Student: Which surface does this nanobody cover on EsaB, the type VII secretion system accessory factor of Staphylococcus aureus?

The target sequence is: MNQHVKVTFDFTNYNYGTYDLAVPAYLPIKNLIALVLDSLDISIFDVNTQIKVMTKGQLLVENDRLIDYQIADGDILKLL

The starting nanobody is: QVQLVESGGGMVQPGGSLRLSCAASGFTFRKYIMSWVRRAPGKGPEWVSYILRSGGSRIYADSVKGRFTISRDNAKNTLYLQMNSLKPEDTALYYCARFSIRAEVGLDYWGQGTQVTVSS

Modelled complex:
Amino acid sequence: MNQHVKVTFDFTNYNYGTYDLAVPAYLPIKNLIALVLDSLDISIFDVNTQIKVMTKGQLLVENDRLIDYQIADGDILKLL
Amino acid sequence: QVQLVESGGGMVQPGGSLRLSCAASGFTFRKYIMSWVRRAPGKGPEWVSYILRSGGSRIYADSVKGRFTISRDNAKNTLYLQMNSLKPEDTALYYCARFSIRAEVGLDYWGQGTQVTVSS
Repeated sequence: MNQHVKVTFDFTNYNYGTYDLAVPAYLPIKNLIALVLDSLDISIFDVNTQIKVMTKGQLLVENDRLIDYQIADGDILKLL
Repeated sequence: QVQLVESGGGMVQPGGSLRLSCAASGFTFRKYIMSWVRRAPGKGPEWVSYILRSGGSRIYADSVKGRFTISRDNAKNTLYLQMNSLKPEDTALYYCARFSIRAEVGLDYWGQGTQVTVSS
């Protein structure tokens, strides 16, 4: 049950940086975003629960889970 | 230097309740997301819940949602798990764990665990 994946989160749409992180792949995207932002001490008003997988051109929405979309180490996840 | 010490486990009948506590020391507790993880006999670890730093947002595994409540008291450096409507499948060693988004596995420190046994 070790279901963490090493990805790059890209928050540049919100004037933050990119972050190389090990994240739980089993959480819904809405919960994953909340957990990541809280861990990084980032505050975003009216956060969007959509992530584009830049390395695969795929869109994930609030109830999607990384584990269900074959997200691999090295993928780049951009918060839209 | 990081220490996490769980307590409150025991034996209980199905439908019963238990409240677990985790005393934290050796780090700034309020700055870390915390988690409960359990390990049933012969199985690997199963994530149970996360609680964000302020205690306002709480995330649960589907198997415990509606029955378990995670909470924290940042003034007392203590994490809690209230377990209601316990079932035999909840039998496990319950660990308090510190989340680190930059660690290899996401949970970088674990306690020794407290045993919860649910049987008639």

Tutor: It covers a target helix bearing L35, D38 and S39, strands bearing H4, K6 and L21 through P24, and a loop with Y26 and L27. Numbering is sequential along each chain, not by an antibody scheme. Every structure and outcome here is computed, and none is measured.

Student: Would the candidate with I33Y and R53F bind more weakly than the starting nanobody, or more strongly?

Tutor: Far more weakly, the prediction says. Binder I33 in CDR1 rests against target L35, D38 and S39, while R53 in CDR2 forms salt bridges with D38 and D41 and hydrogen bonds with D38. The candidate has no reliable pose. Crowding or lost charge pairing could be responsible.

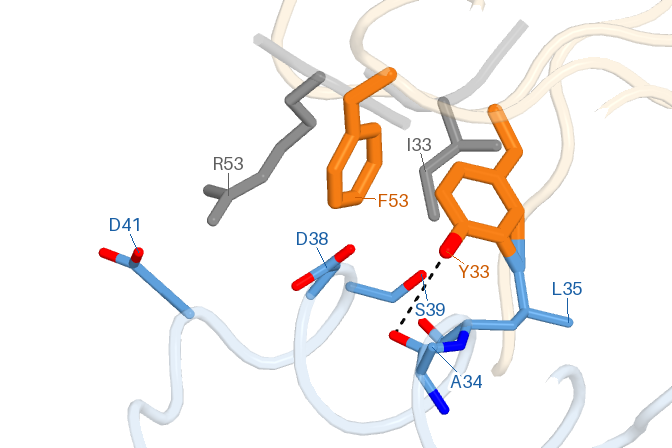
I33Y and R53F, with old side chains gray, new ones orange, and target residues including L35, D38 and D41 blue. The close-ups each come from a single predicted structure, whose polar contacts are dashed; the text goes by what most predictions agree on, which may be fewer bonds.

Student: What does I33H alone do to the strength of the complex?

Tutor: It is predicted to weaken it greatly, leaving no trustworthy placement. A polar ring probably fits poorly where isoleucine meets target L35 and its helical neighbours.

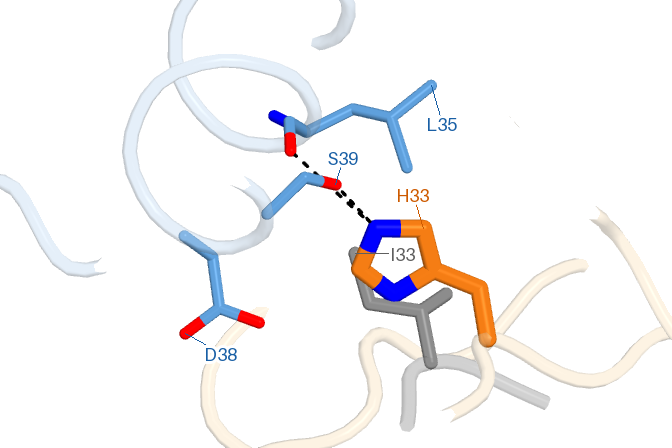
I33H beside target L35, D38 and S39.

Student: Would you expect Y50L with R102W to help engagement?

Tutor: No, the pair is expected to hinder it badly. Binder Y50 in CDR2 contacts target P24, Y26, L27 and L35 and hydrogen-bonds to Y26; leucine only grazes L27 and L35. In CDR3, W102 gains packing on target L21, but I101 loses its backbone hydrogen bond to A22. Losing the tyrosine is a plausible cause, though it isn't isolated.

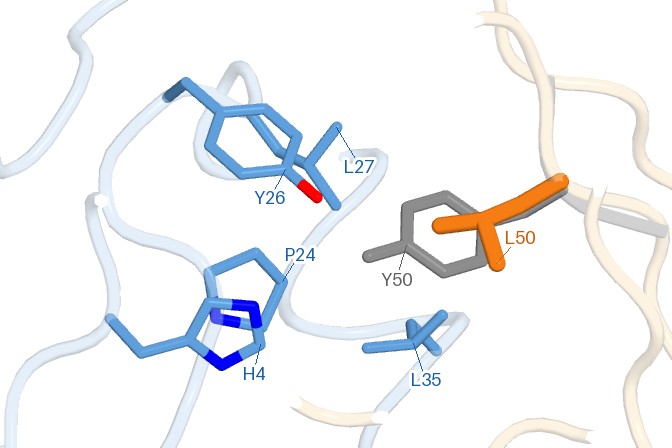
Y50L near target P24, Y26, L27 and L35.

Student: Where does L52F with E104S land relative to the start?

Tutor: Above it in predicted binding, so both mutations carry forward. In CDR2, F52 meets the same target residues as leucine: A34, L35 and D38. In CDR3, S104 gives up a salt bridge to target K6. Elsewhere, binder I59 gains contact with L27, and framework W47 a backbone hydrogen bond with M1. These contacts don't settle which mutation helps.

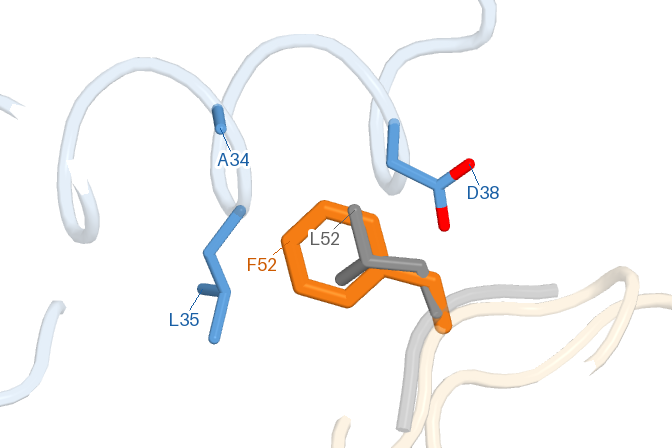
L52F against target A34, L35 and D38.

Student: True or false: adding I59Y and I101W makes binding less tight than in the best design so far.

Tutor: True, far less tight by prediction, with no dependable pose. Binder I59 in CDR2 lies against target L27, N31 and L35, and I101 nestles among L21, V23, V36 and S39. Either site may lack room for a large ring.

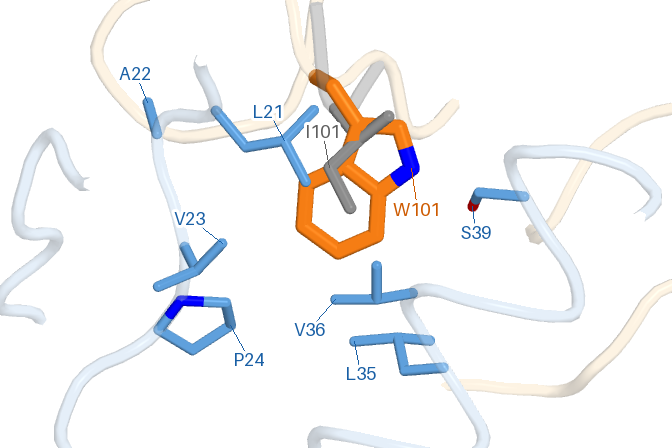
I101W among target L21, A22, V23, V36 and S39.

Student: Would I33F with I59H bind more weakly or more strongly?

Tutor: Much more weakly, as modelled, and the placement is uncertain. Both isoleucines touch target L35, so rigid rings might disrupt the fit along the helix, but their effects can't be separated.

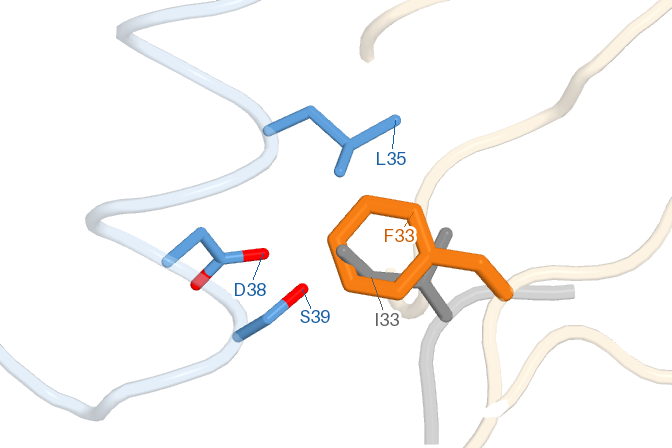
I33F beside target L35, D38 and S39.

Student: What do I33M and R53E do to the complex?

Tutor: They sharply weaken predicted binding, and no credible pose emerges. Glutamate would put a negative charge near target D38 and D41, which likely repel it. Methionine may also fit the helix less well than branched isoleucine.

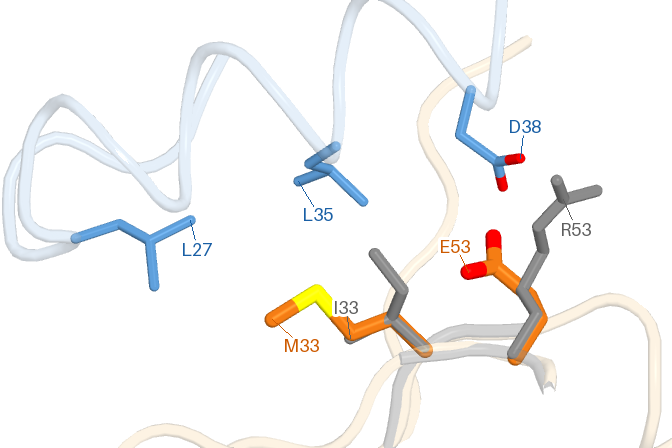
I33M and R53E, with the old binder laid onto the new pose, near target L27, L35 and D38.

Student: Would you expect G106E to help?

Tutor: No, predicted engagement seems unaffected, so glycine stays. This CDR3 position goes from skimming target H4 and A22 to hydrogen-bonding with H4 and Y26 and packing against P24. The framework also trades its hydrogen bond to target M1 for packing. The cost of stripping water from glutamate may offset the added contacts.

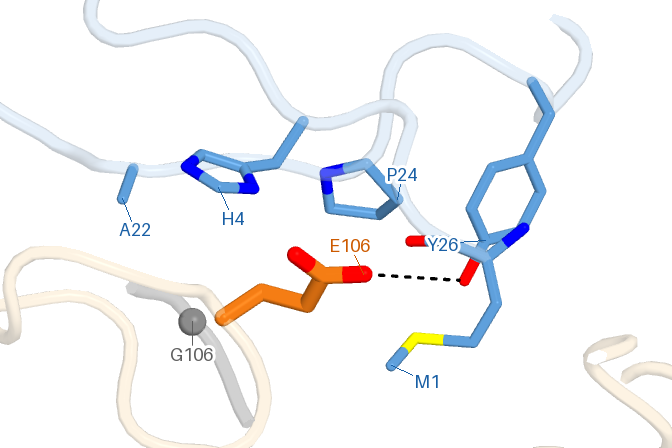
G106E with target M1, H4, A22, P24 and Y26.

Student: Where does I33Y alone land?

Tutor: Far below the best design so far in the predictions, without a reliable pose. Tyrosine is enough to do this with binder R53 intact, suggesting little spare room against target L35, D38 and S39.

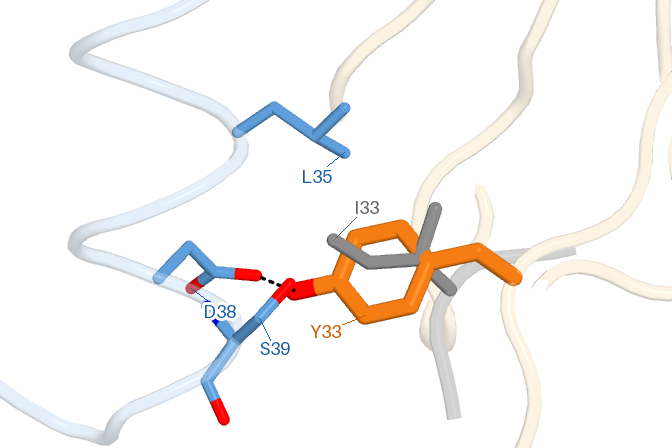
I33Y beside target L35, D38 and S39.

Student: True or false: the candidate with I101L and R102F binds less tightly.

Tutor: False; it is predicted to bind more tightly, and both mutations are kept. Binder L101 retains the backbone bond to target A22 and contacts with L21, V36 and S39, while exchanging V23 for L40. F102 leans on target L21, which arginine hardly reaches. Better hydrophobic coverage may outweigh the loss of binder W47's bond to M1 and Y50's contact with P24, though neither mutation earns the credit alone.

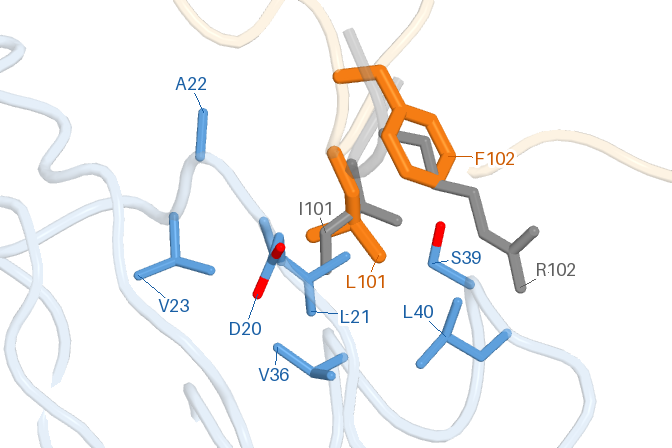
I101L and R102F near target L21, A22, V23, V36, S39 and L40.

Student: Would R53Y bind more weakly than this new best, or more strongly?

Tutor: Far more weakly, by prediction, with no convincing placement. Tyrosine can donate a hydrogen bond but cannot replace arginine's salt bridges to target D38 and D41, so the positive charge probably matters.

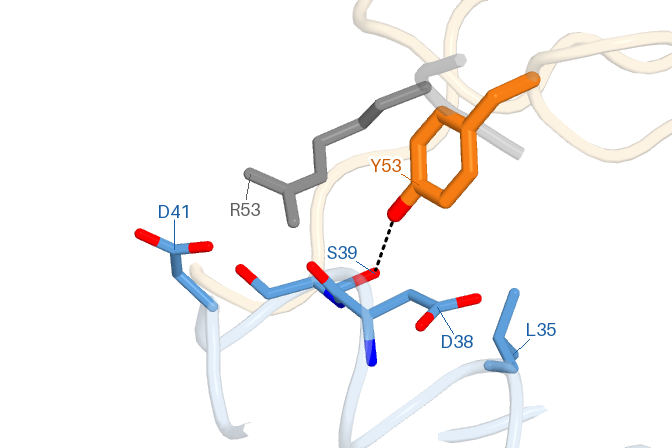
R53Y near target D38, S39 and D41.

Student: What do F52Y and F99I do to the strength of the complex?

Tutor: They greatly reduce its computed strength. Y52 keeps its helix contacts and adds hydrogen bonds to the backbone of target N31 and L35. However, F99 in CDR3 spans target P24 and L35, whereas I99 makes no lasting contact, and binder Y50 loses its hold on Y26. The missing ring may leave a gap, though Y52 could also shift the binder.

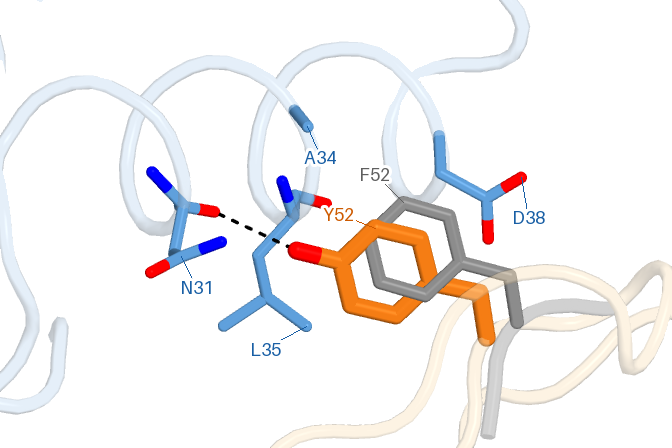
F52Y against target N31, A34, L35 and D38.

Student: Would you expect Y50L with G106N to help?

Tutor: No, they are expected to hinder engagement. L50 keeps only target L35, losing Y26 and L27. N106 hydrogen-bonds to the backbone of target A22 and touches V23, but binder I33 loses L35 and L101 loses L40. Again, leucine seems too short to replace tyrosine, although a second mutation clouds the comparison.

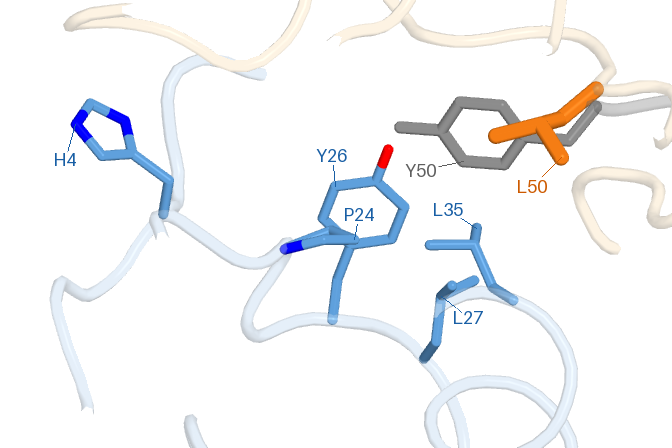
Y50L with target P24, Y26, L27 and L35.

Student: Where does V105S land?

Tutor: Above the best design so far in predicted binding, so it is kept. Valine at this CDR3 position only brushes target H4, while serine hydrogen-bonds to it through its own backbone. Valine makes that bond in the starting design too, so the benefit may come from a smaller side chain letting the loop settle.

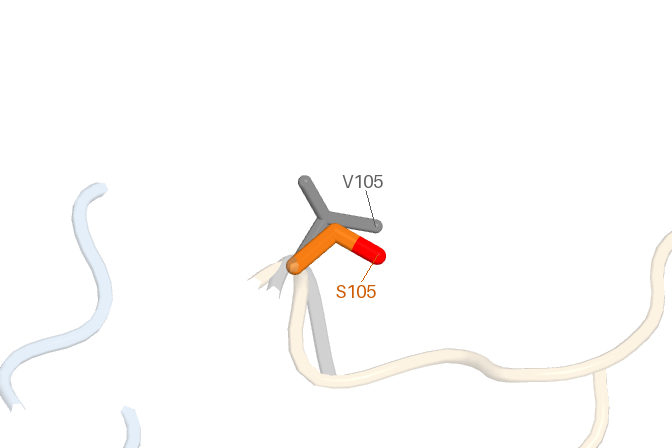
V105S, with no target residue close enough to be drawn.

Student: True or false: the reversion F52L loosens binding.

Tutor: False; predicted binding is roughly equal, and F52 stays. Both residues cover target A34, L35 and D38, though binder I59 loses L27 and E46 gains M1. This hints that E104S contributes to the earlier gain, but the surrounding design now differs.

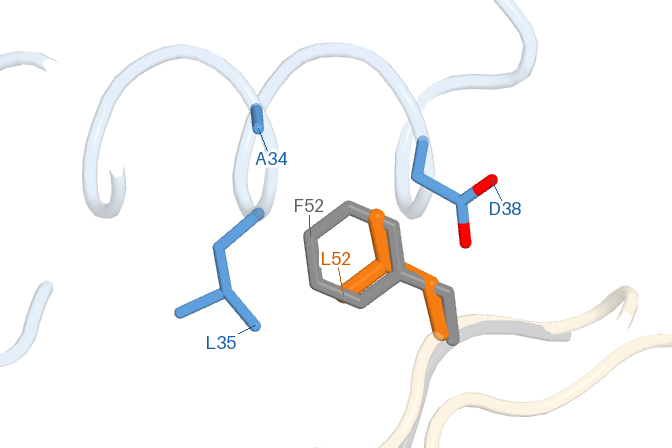
F52L against target A34, L35 and D38.

Student: Would S105G bind more weakly or more strongly?

Tutor: Probably neither; the predictions are about level, so serine stays. Glycine loses the hydrogen bond to target H4, and framework D62 loses its salt bridge to target R65. Neither appears essential, which fits the idea that removing valine's bulk is what helps.

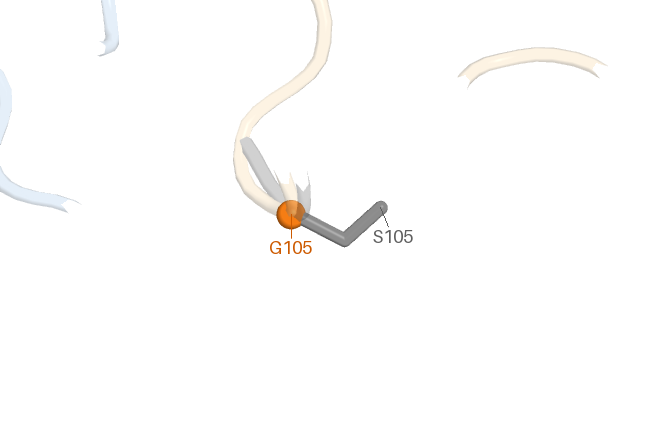
S105G, with no target residue near enough to be shown.

Student: Which design comes out best overall?

Tutor: The one carrying L52F, I101L, R102F, E104S and V105S. It is predicted to bind far better than the start, with a confidently modelled interface.

Its sequence is: QVQLVESGGGMVQPGGSLRLSCAASGFTFRKYIMSWVRRAPGKGPEWVSYIFRSGGSRIYADSVKGRFTISRDNAKNTLYLQMNSLKPEDTALYYCARFSLFASSGLDYWGQGTQVTVSS

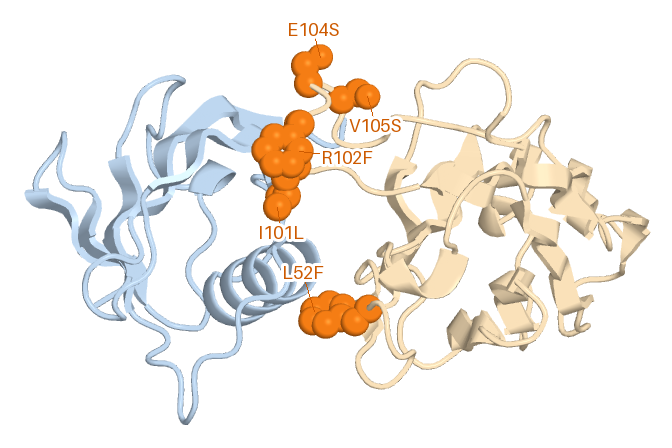
The final complex, with the target pale blue, the binder pale orange and the side chains that differ from the start as orange spheres.

Student: What does this target want from a binder?

Tutor: The predictions favor compact, hydrophobic I33 against the target helix and positive R53 beside target D38 and D41; single mutations support both. Paired mutations suggest keeping aromatic Y50 against target Y26 and L27, F99 across P24 and L35, and aliphatic I59 near L27 and N31. They also favor hydrophobic L101 and F102 around target L21, with the backbone bond to A22 preserved.

Binder position 105 does best small, position 52 accepts leucine or phenylalanine, and position 104 needs no salt bridge. The predictions argue against rings at 33, removing the positive charge at 53 and, less certainly, shrinking the aromatics at 50 and 99. Extra hydrogen bonds alone are no reason to expect tighter binding.